The target is immunity protein YokJ.

Target sequence: MSIDMLIKKIASTSDCRLFEADGLPVIDEKHQLPKDISEFYEQCGGAVLYENADYPIYIVRPAEFELANPIIVGELCEEDISSEWYIVCTDGKGEYLTIDLNDQRKGKCYDSFFDRHGIVGETQVIASSFTDLIQRLLENKGKHWYWLRDDYVSLGDAYDGIEIE

Starting minibinder sequence: SYPLSRKKLIYFIRKMIRILRQRGGVFEEFGNELEEKLNKSKTREEYLELFNYVKEEMYKMYNEYGGPRR

Predicted structure:
């Protein structure tokens, strides 16, 4: 499904709302926004999905699309792969989902809830791209986090294939 | 994947402590307690035990003090 189709899906779905466009996220010079992310923010400024459900989730506003570690950890953690992860979603209650902008891992989305964020073996990959993440969140319909349910087909851990000395 | 070295175990324990302190309140209090345990640890096995302990406790705290269905 394309970003245009997903935006239309959000706009037509009860209990979901698009926010007004407010420009593109401003990110670190060494990174580039994936095409699907820039297409999304050119048309809207984030969204709330299933606002009145048990598990509402926000696609963050452009200004909130920022490096995760200063927010979650209080430091950049420059020596760790999580230093290149950006906040992409929030539950509005202090928990986050992140997206990786490293060139080799670009687009992978992670469960960055505080007890799992950036800890080897604890950080599930929950989507392969921003587009895939939105589609999965819409399909989940505000139910319990789809990646924590017994029927979730694992996409692996954020640290899979990373040499840890 | 590699087993975690002593250096990496200490790194991830410190990261978890920082996450706890960033959240404040009861999380920060637990983070301070864990720093005491970290300072008393010496061997890789002790660091490994602490690493696993902290992960288990953070999961419990997430379920107890987090939002509606942590």
């Amino acid at each position: 499904m394309s970003i245009d189709m997903l935006i239309k899906k959000i706009a037509s779905t009860s209990d979901c709302r698009l926010f007004e466009a407010d420009g593109l996220p401003v990110i670190d010079e060494k990174h580039q926004l994936p095409k699907d992310i820039s297409e999304f923010y050119e048309q809207c400024g984030g969204a709330v999905l299933y606002e009145n459900a048990d598990y509402p989730i926000y696609i963050v506003r452009p200004a909130e699309f920022e490096l995760a570690n200063p927010i979650i950890v209080g430091e950049l953690c420059e020596e760790d792969i999580s230093s290149e992860w950006y906040i992409v979603c929030t539950d509005g209650k202090g928990e986050y989902l992140t997206i990786d902008l490293n060139d080799q891992r670009k687009g992978k989305c992670y469960d960055s809830f505080f007890d799992r964020h950036g800890i080897v073996g604890e950080t599930q990959v929950i989507a392969s791209s921003f587009t895939d993440l939105i589609q999965r969140l819409l399909e989940n319909k505000g139910k319990h986090w789809y990646w924590l349910r017994d029927d979730y087909v694992s996409l692996g851990d954020a640290y899979d294939g990373i040499e840890i000395e | 994947s590699y087993p975690l070295s002593r250096k990496k175990l200490i790194y991830f324990i410190r990261k978890m402590i920082r996450i706890l302190r960033q959240r404040g309140g009861v999380f920060e209090e637990f983070g301070n307690e864990l720093e005491e345990k970290l300072n008393k640890s010496k061997t890789r096995e002790e660091y490994l035990e602490l690493f696993n302990y902290v992960k288990e406790e953070m999961y419990k705290m997430y379920n107890e003090y987090g939002g509606p269905r942590r």

Every structure here was computed, and every binding outcome was inferred from those models rather than measured.

The first step changed binder Gln22 to Leu, in helix 1. The glutamine hydrogen-bonded to the backbone of target Ile71 and lay against Ile72, Val73 and Gly74. The variant's predicted grip on the target was about as tight as before, so the starting sequence remained the working design. Leucine kept the Ile72 and Val73 contacts without the hydrogen bond, which suggests that bond was dispensable.

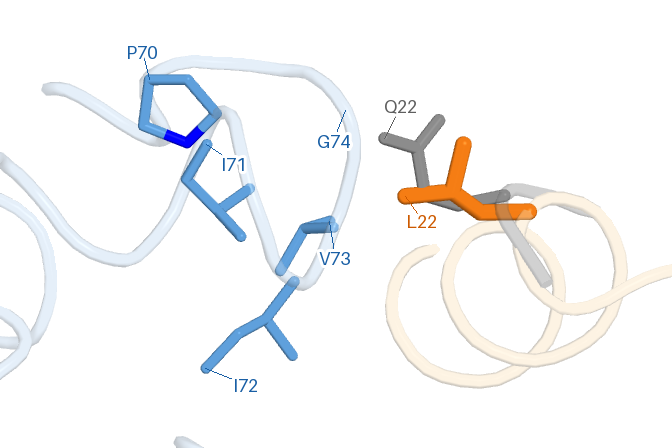
Gln22 to Leu, with the old side chain in gray, the new one in orange and target residues Pro70 through Gly74 in blue. Throughout, dashed lines are the polar contacts of just the one model drawn; the discussion ignores those that don't recur across predictions.

Next came binder Leu20 to Tyr, at a helix 1 position that only grazed target Phe114. The model suggested that this lowered affinity, and leucine stayed. Tyrosine made fuller contact with Phe114, but binder Met58 lost its own contact with that ring, and other contacts were reshuffled. The larger side chain may have gained its place at its neighbors' expense.

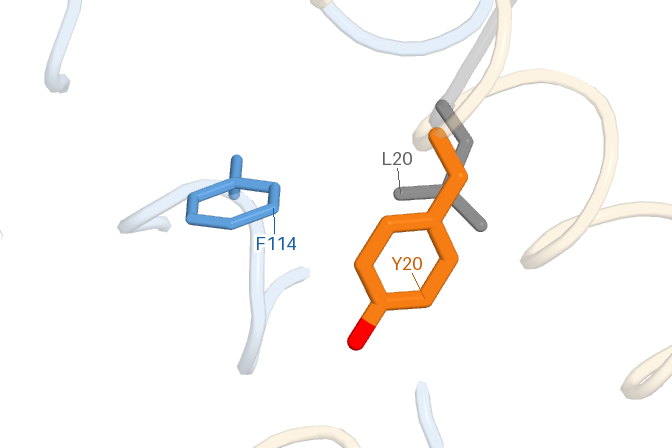
Leu20 to Tyr, shown with target Phe114.

Binder Leu4 to Tyr altered the N-terminal loop, where the leucine rested on target Val120 and Ile164. In the prediction, this variant bound far less strongly than the working design, and it was dropped. Tyrosine reached the same residues, but binder Phe12 came away from target Ile119 and Tyr159, and binder Lys15 no longer packed against target Gly118. A bulky ring probably fitted this aliphatic patch poorly and disturbed the packing nearby.

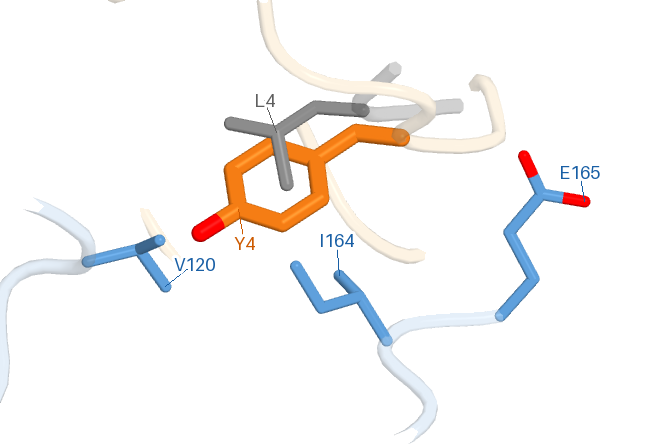
Leu4 to Tyr, with target Val120, Ile164 and Glu165.

Binder Tyr11 to Asn removed a helix 1 ring that leaned on target Asp80. The computed change in binding was essentially nil, and the working design stayed as it was. Asparagine made no lasting contact with the target, while binder Lys15 shifted its packing from target Gly118 and Ile119 to Cys77. In this background, the ring's contact with Asp80 seemed to matter little.

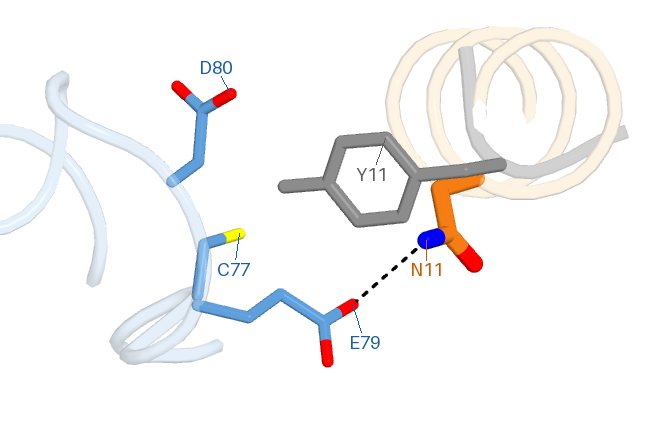
Tyr11 to Asn, with target Cys77, Glu79 and Asp80.

At the same binder position, Tyr11 to Phe took only the hydroxyl off the side chain touching target Asp80. This yielded a binder predicted to be about equivalent to the working design, so tyrosine was retained. Phenylalanine still lay against Asp80, and the hydroxyl apparently added little.

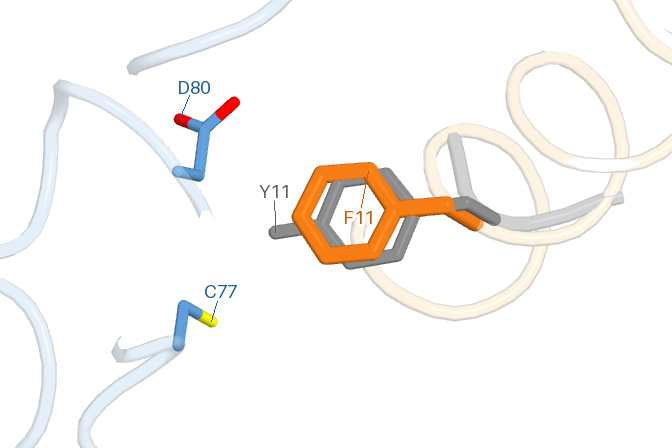
Tyr11 to Phe, with target Cys77 and Asp80.

Binder Lys8 to His replaced a helix 1 residue that ran alongside Ile164 and Glu165 at the target's C-terminus. The variant's modelled grip was far looser than before, and lysine stayed. Histidine touched target Asp80 instead, and the binder as a whole sat differently. Lysine's long, positively charged side chain plausibly suited the partly hydrophobic, partly acidic tail in a way that a shorter, mostly neutral ring could not.

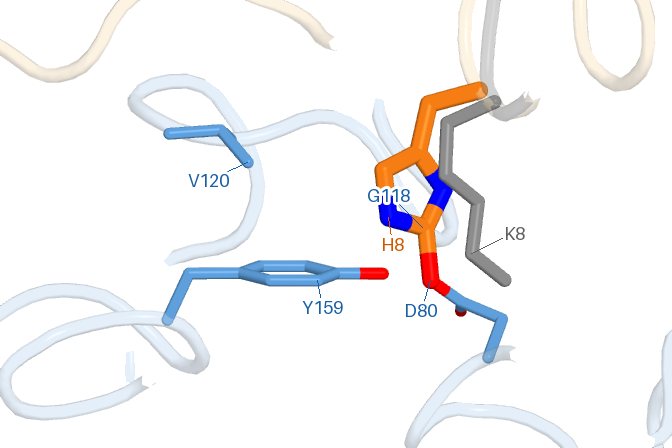
Lys8 to His, with the old binder superimposed on the new pose and target Asp80, Gly118, Val120 and Tyr159 drawn.

The next substitution was binder Arg23 to Val, also in helix 1. The arginine formed a salt bridge with target Glu95 and lay against Phe114. The model put affinity far lower than before, so arginine was kept. The variant could not be placed reliably on the target, leaving no new contacts to interpret. Valine lacks both the charge for Glu95 and arginine's reach, and it is less at home in a helix; any of these could have contributed.

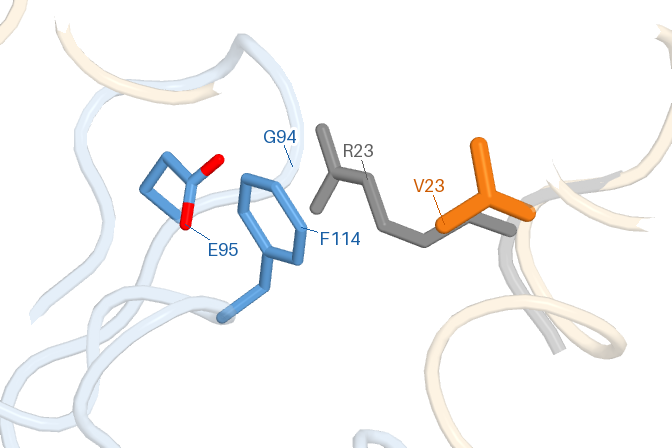
Arg23 to Val, with the variant overlaid on the earlier pose beside target Gly94, Glu95 and Phe114.

Binder Lys15 to Leu changed the middle of helix 1. The lysine touched target Val73, Gly118 and Ile119, formed a salt bridge with Asp80, and hydrogen-bonded to Ser82 and the Gly118 backbone. The variant was predicted to bind more strongly than the working design and took its place. Leucine kept the Val73 and Gly118 packing and gave up the polar interactions. Elsewhere, binder Arg23 gained a hydrogen bond to the backbone of target Gly94, and binder Phe12 lost touch with target Tyr159. Burying a charge means stripping away its water, and lysine's polar partners may not have repaid that cost.

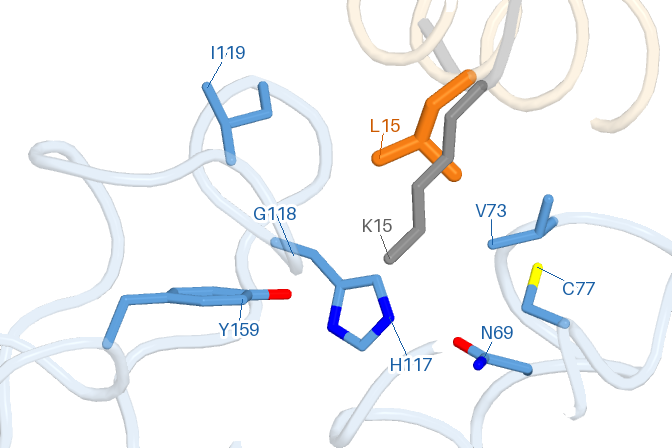
Lys15 to Leu, among target residues including Val73, Cys77, Gly118 and Ile119.

With Leu15 in place, binder Tyr11 to Met revisited the ring beside target Asp80. The predicted change in binding was a large decrease, and tyrosine stayed. No trustworthy bound arrangement emerged, so contacts cannot explain the result. Simply losing the ring is not a sufficient reason, since asparagine had been tolerated. Position 11 may have mattered more once the salt bridge from binder Lys15 to Asp80 was gone, or methionine itself may have been the problem.

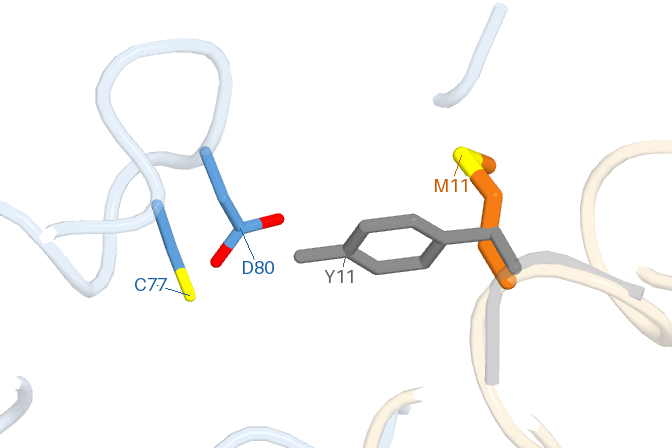
Tyr11 to Met, with the variant overlaid on the earlier pose beside target Cys77 and Asp80.

In helix 3, binder Lys55 to Asn replaced a residue that lay against target Glu122 and formed a salt bridge with it. The substitution yielded a far looser binder in the prediction and was discarded. Here too the model settled on no dependable placement. Asparagine is short and neutral, so loss of the charge pair is a likely cause.

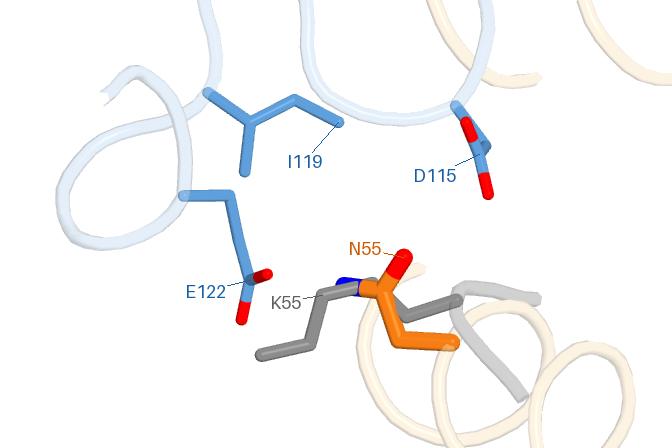
Lys55 to Asn, with target Asp115, Ile119 and Glu122.

Binder Pro3 to Asp changed an N-terminal loop residue that had no consistent contact with the target. The variant's predicted grip was tighter than before, and Asp3 joined Leu15 in the working design. Aspartate did not engage the target either, although binder Pro68, at the other end of the chain, now touched target Tyr55. The contacts offer no clear explanation; an effect on the loop's shape or flexibility is one possibility.

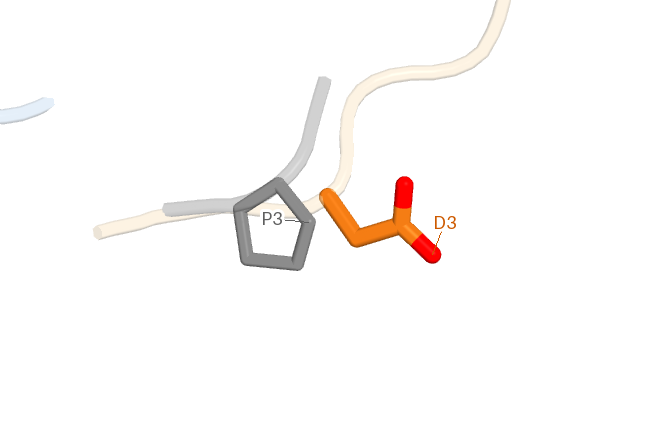
Pro3 to Asp, with no target residue near enough to be drawn.

Binder Arg69 to Ala shortened a residue in the C-terminal tail. The arginine had hydrogen-bonded to target Tyr55 in the starting model but had no stable partner by this stage. The model suggested that affinity stayed about where it was, and the substitution was not adopted. Alanine merely brushed target Tyr55 and His144, consistent with a tail side chain that contributed little.

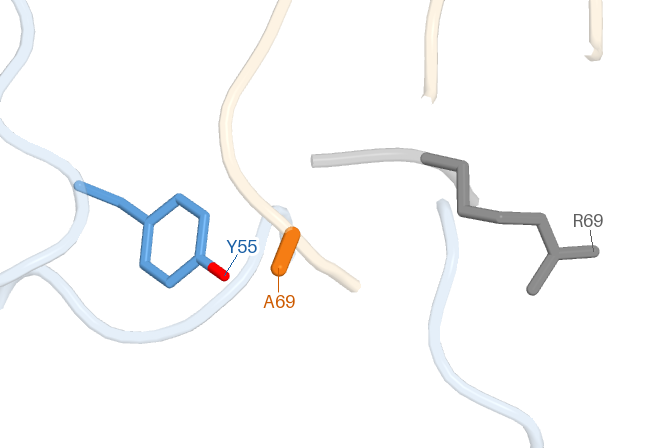
Arg69 to Ala, with the old binder superimposed on the new pose near target Tyr55.

Binder Asp3 to Tyr returned to the N-terminal loop, where the aspartate had no regular target partner. This variant was expected to bind far less strongly than the working design, so Asp3 remained. Tyrosine found no partner either, and neighboring binder Tyr2 lost its contact with target Gly121. Together with the proline result, this suggests that position 3 acted indirectly, perhaps by setting how the loop presented the residues on either side.

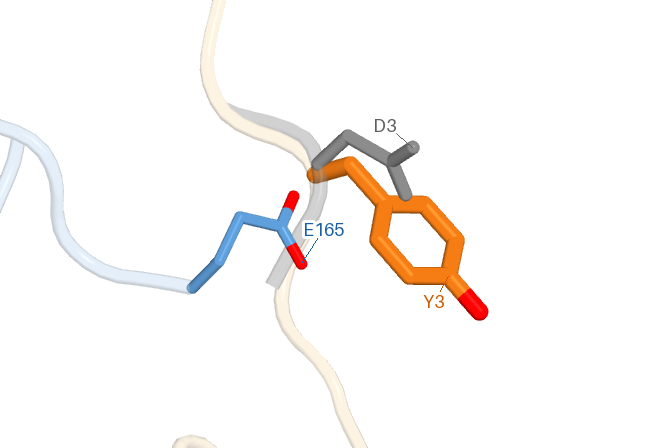
Asp3 to Tyr, shown with target Glu165.

Binder Tyr59 to Leu altered a helix 3 residue that only skimmed target Asp115. The computed effect on binding was negligible, and tyrosine was kept. Leucine lightly touched target Asp115 and Arg116. In the tail, binder Arg70 gained a salt bridge with Asp115 but also approached the positively charged Arg116, while binder Pro68 left target Tyr55. These peripheral gains and losses may have cancelled out.

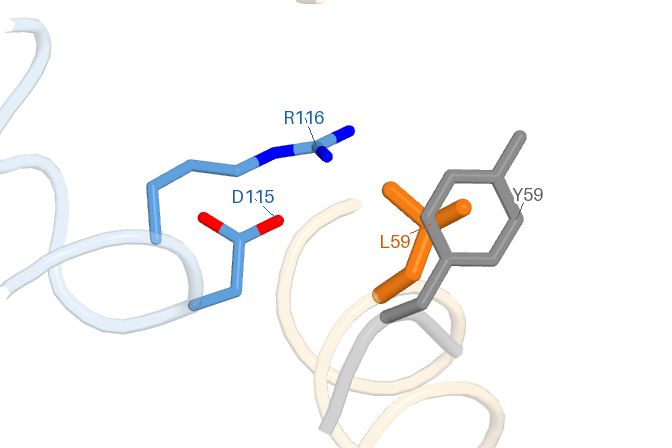
Tyr59 to Leu, with target Asp115 and Arg116.

Binder Arg70 to Met changed the C-terminal residue, which made no persistent target contact in the working design. The result was a binder modelled as roughly equivalent, and arginine stayed. Methionine was just as unengaged, so the side chain's charge seemed unimportant here.

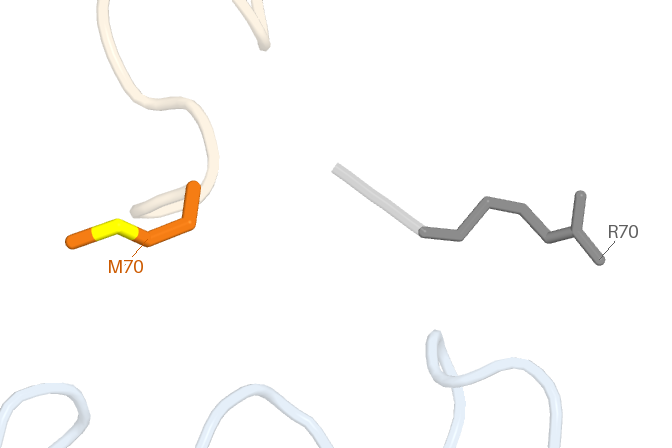
Arg70 to Met, with the old binder superimposed on the new pose and no target residue close enough to show.

Binder Met58 to Phe replaced a helix 3 side chain nestled against target Phe114 and Asp115. The variant's predicted hold on the target was far looser, and methionine was retained. Phenylalanine touched the same residues, but binder Gln22 lost a hydrogen bond to the backbone of target Pro70, and binder Pro68 lost contact with target Tyr55. Those losses alone hardly explain so large a drop. A rigid ring may have been unable to fit around Phe114 as flexible methionine did.

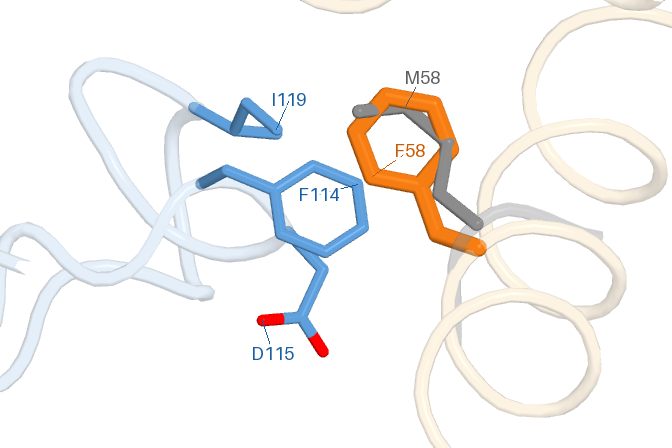
Met58 to Phe, with target Phe114, Asp115 and Ile119.

Back in helix 1 came binder Gln22 to Thr. By now the glutamine hydrogen-bonded to the backbones of target Pro70 and Ile71 and rested on Ile72 and Val73. Modelled affinity was left about where it had been, and glutamine stayed. Threonine bonded to the Val73 backbone instead, while binder Tyr62 gained contact with target Glu95 and binder Arg23 lost its bond to target Gly94. As with leucine, the position appeared not to depend on any particular hydrogen bond.

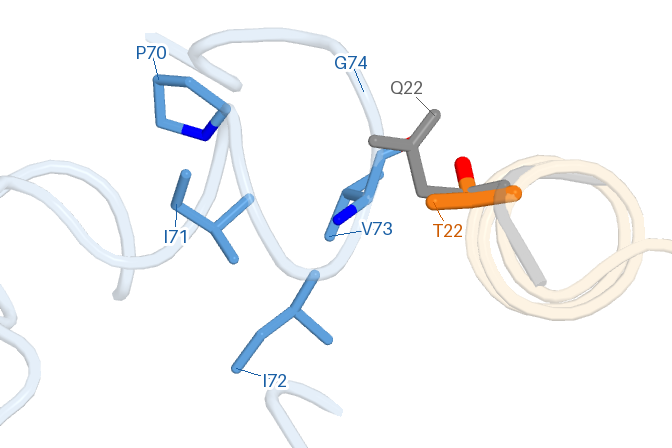
Gln22 to Thr, alongside target Pro70 through Gly74.

Binder Gly66 to Val added a side chain at the end of helix 3, where glycine had made no sustained target contact. The variant was predicted to bind more strongly than the working design and replaced it. Valine packed against target Glu95, the salt-bridge partner of binder Arg23, and probably helped by covering more surface there or by restraining the helix end. The bond from binder Gln22 to target Pro70 and the contact between binder Pro68 and target Tyr55 both disappeared, suggesting that neither was essential.

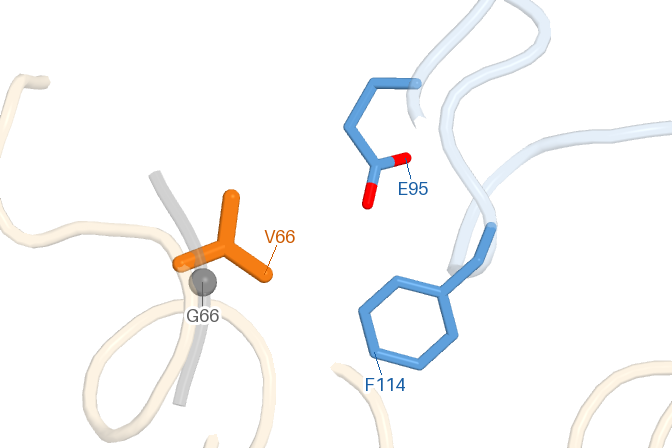
Gly66 to Val, with target Glu95 and Phe114.

The best design overall carried Lys15 to Leu, Pro3 to Asp and Gly66 to Val. Its interface was modelled with confidence, and its predicted binding was far better than that of the starting sequence.

Final sequence: SYDLSRKKLIYFIRLMIRILRQRGGVFEEFGNELEEKLNKSKTREEYLELFNYVKEEMYKMYNEYVGPRR

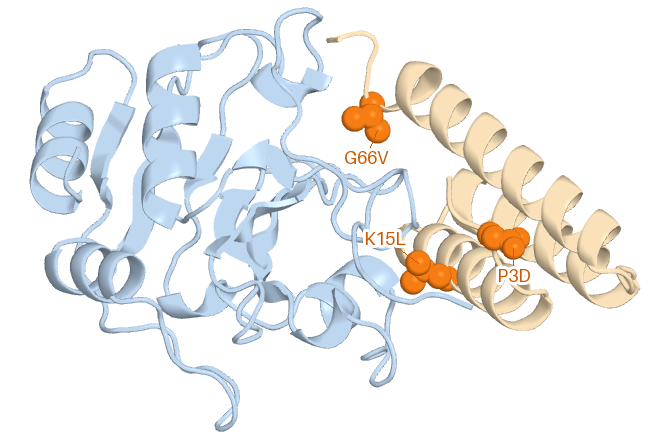
The whole final complex, with the target in pale blue, the binder in pale orange and the side chains that differ from the start as orange spheres.

Against YokJ, the predictions favor a hydrophobic center with closely fitted side chains. Binder Phe12, Leu15, Met16, Ile19, Phe27, Phe51, Met58 and Tyr62 together covered the surface around target Val73, Phe114, Ile119 and Val120, although only positions 15 and 58 among them were varied. Leucine was preferred to lysine at 15, while leucine at 4 and 20 and methionine at 58 all fared better than the larger aromatics tried.

Around that center, the predictions favor long, positive side chains facing acidic ones: binder Arg23 at target Glu95, binder Lys55 at target Glu122, and binder Lys8 along target Ile164 and Glu165. Shorter, largely neutral replacements were very costly in the models. Binder Arg18 paired similarly with target Glu75 but went untested.

At the binder's edges, the models favor valine at 66 and aspartate at 3, and argue against tyrosine at 3 and against methionine at 11, at least alongside Leu15. Binder positions 22, 59, 69 and 70 tolerated the substitutions tried and look like the places with the most freedom.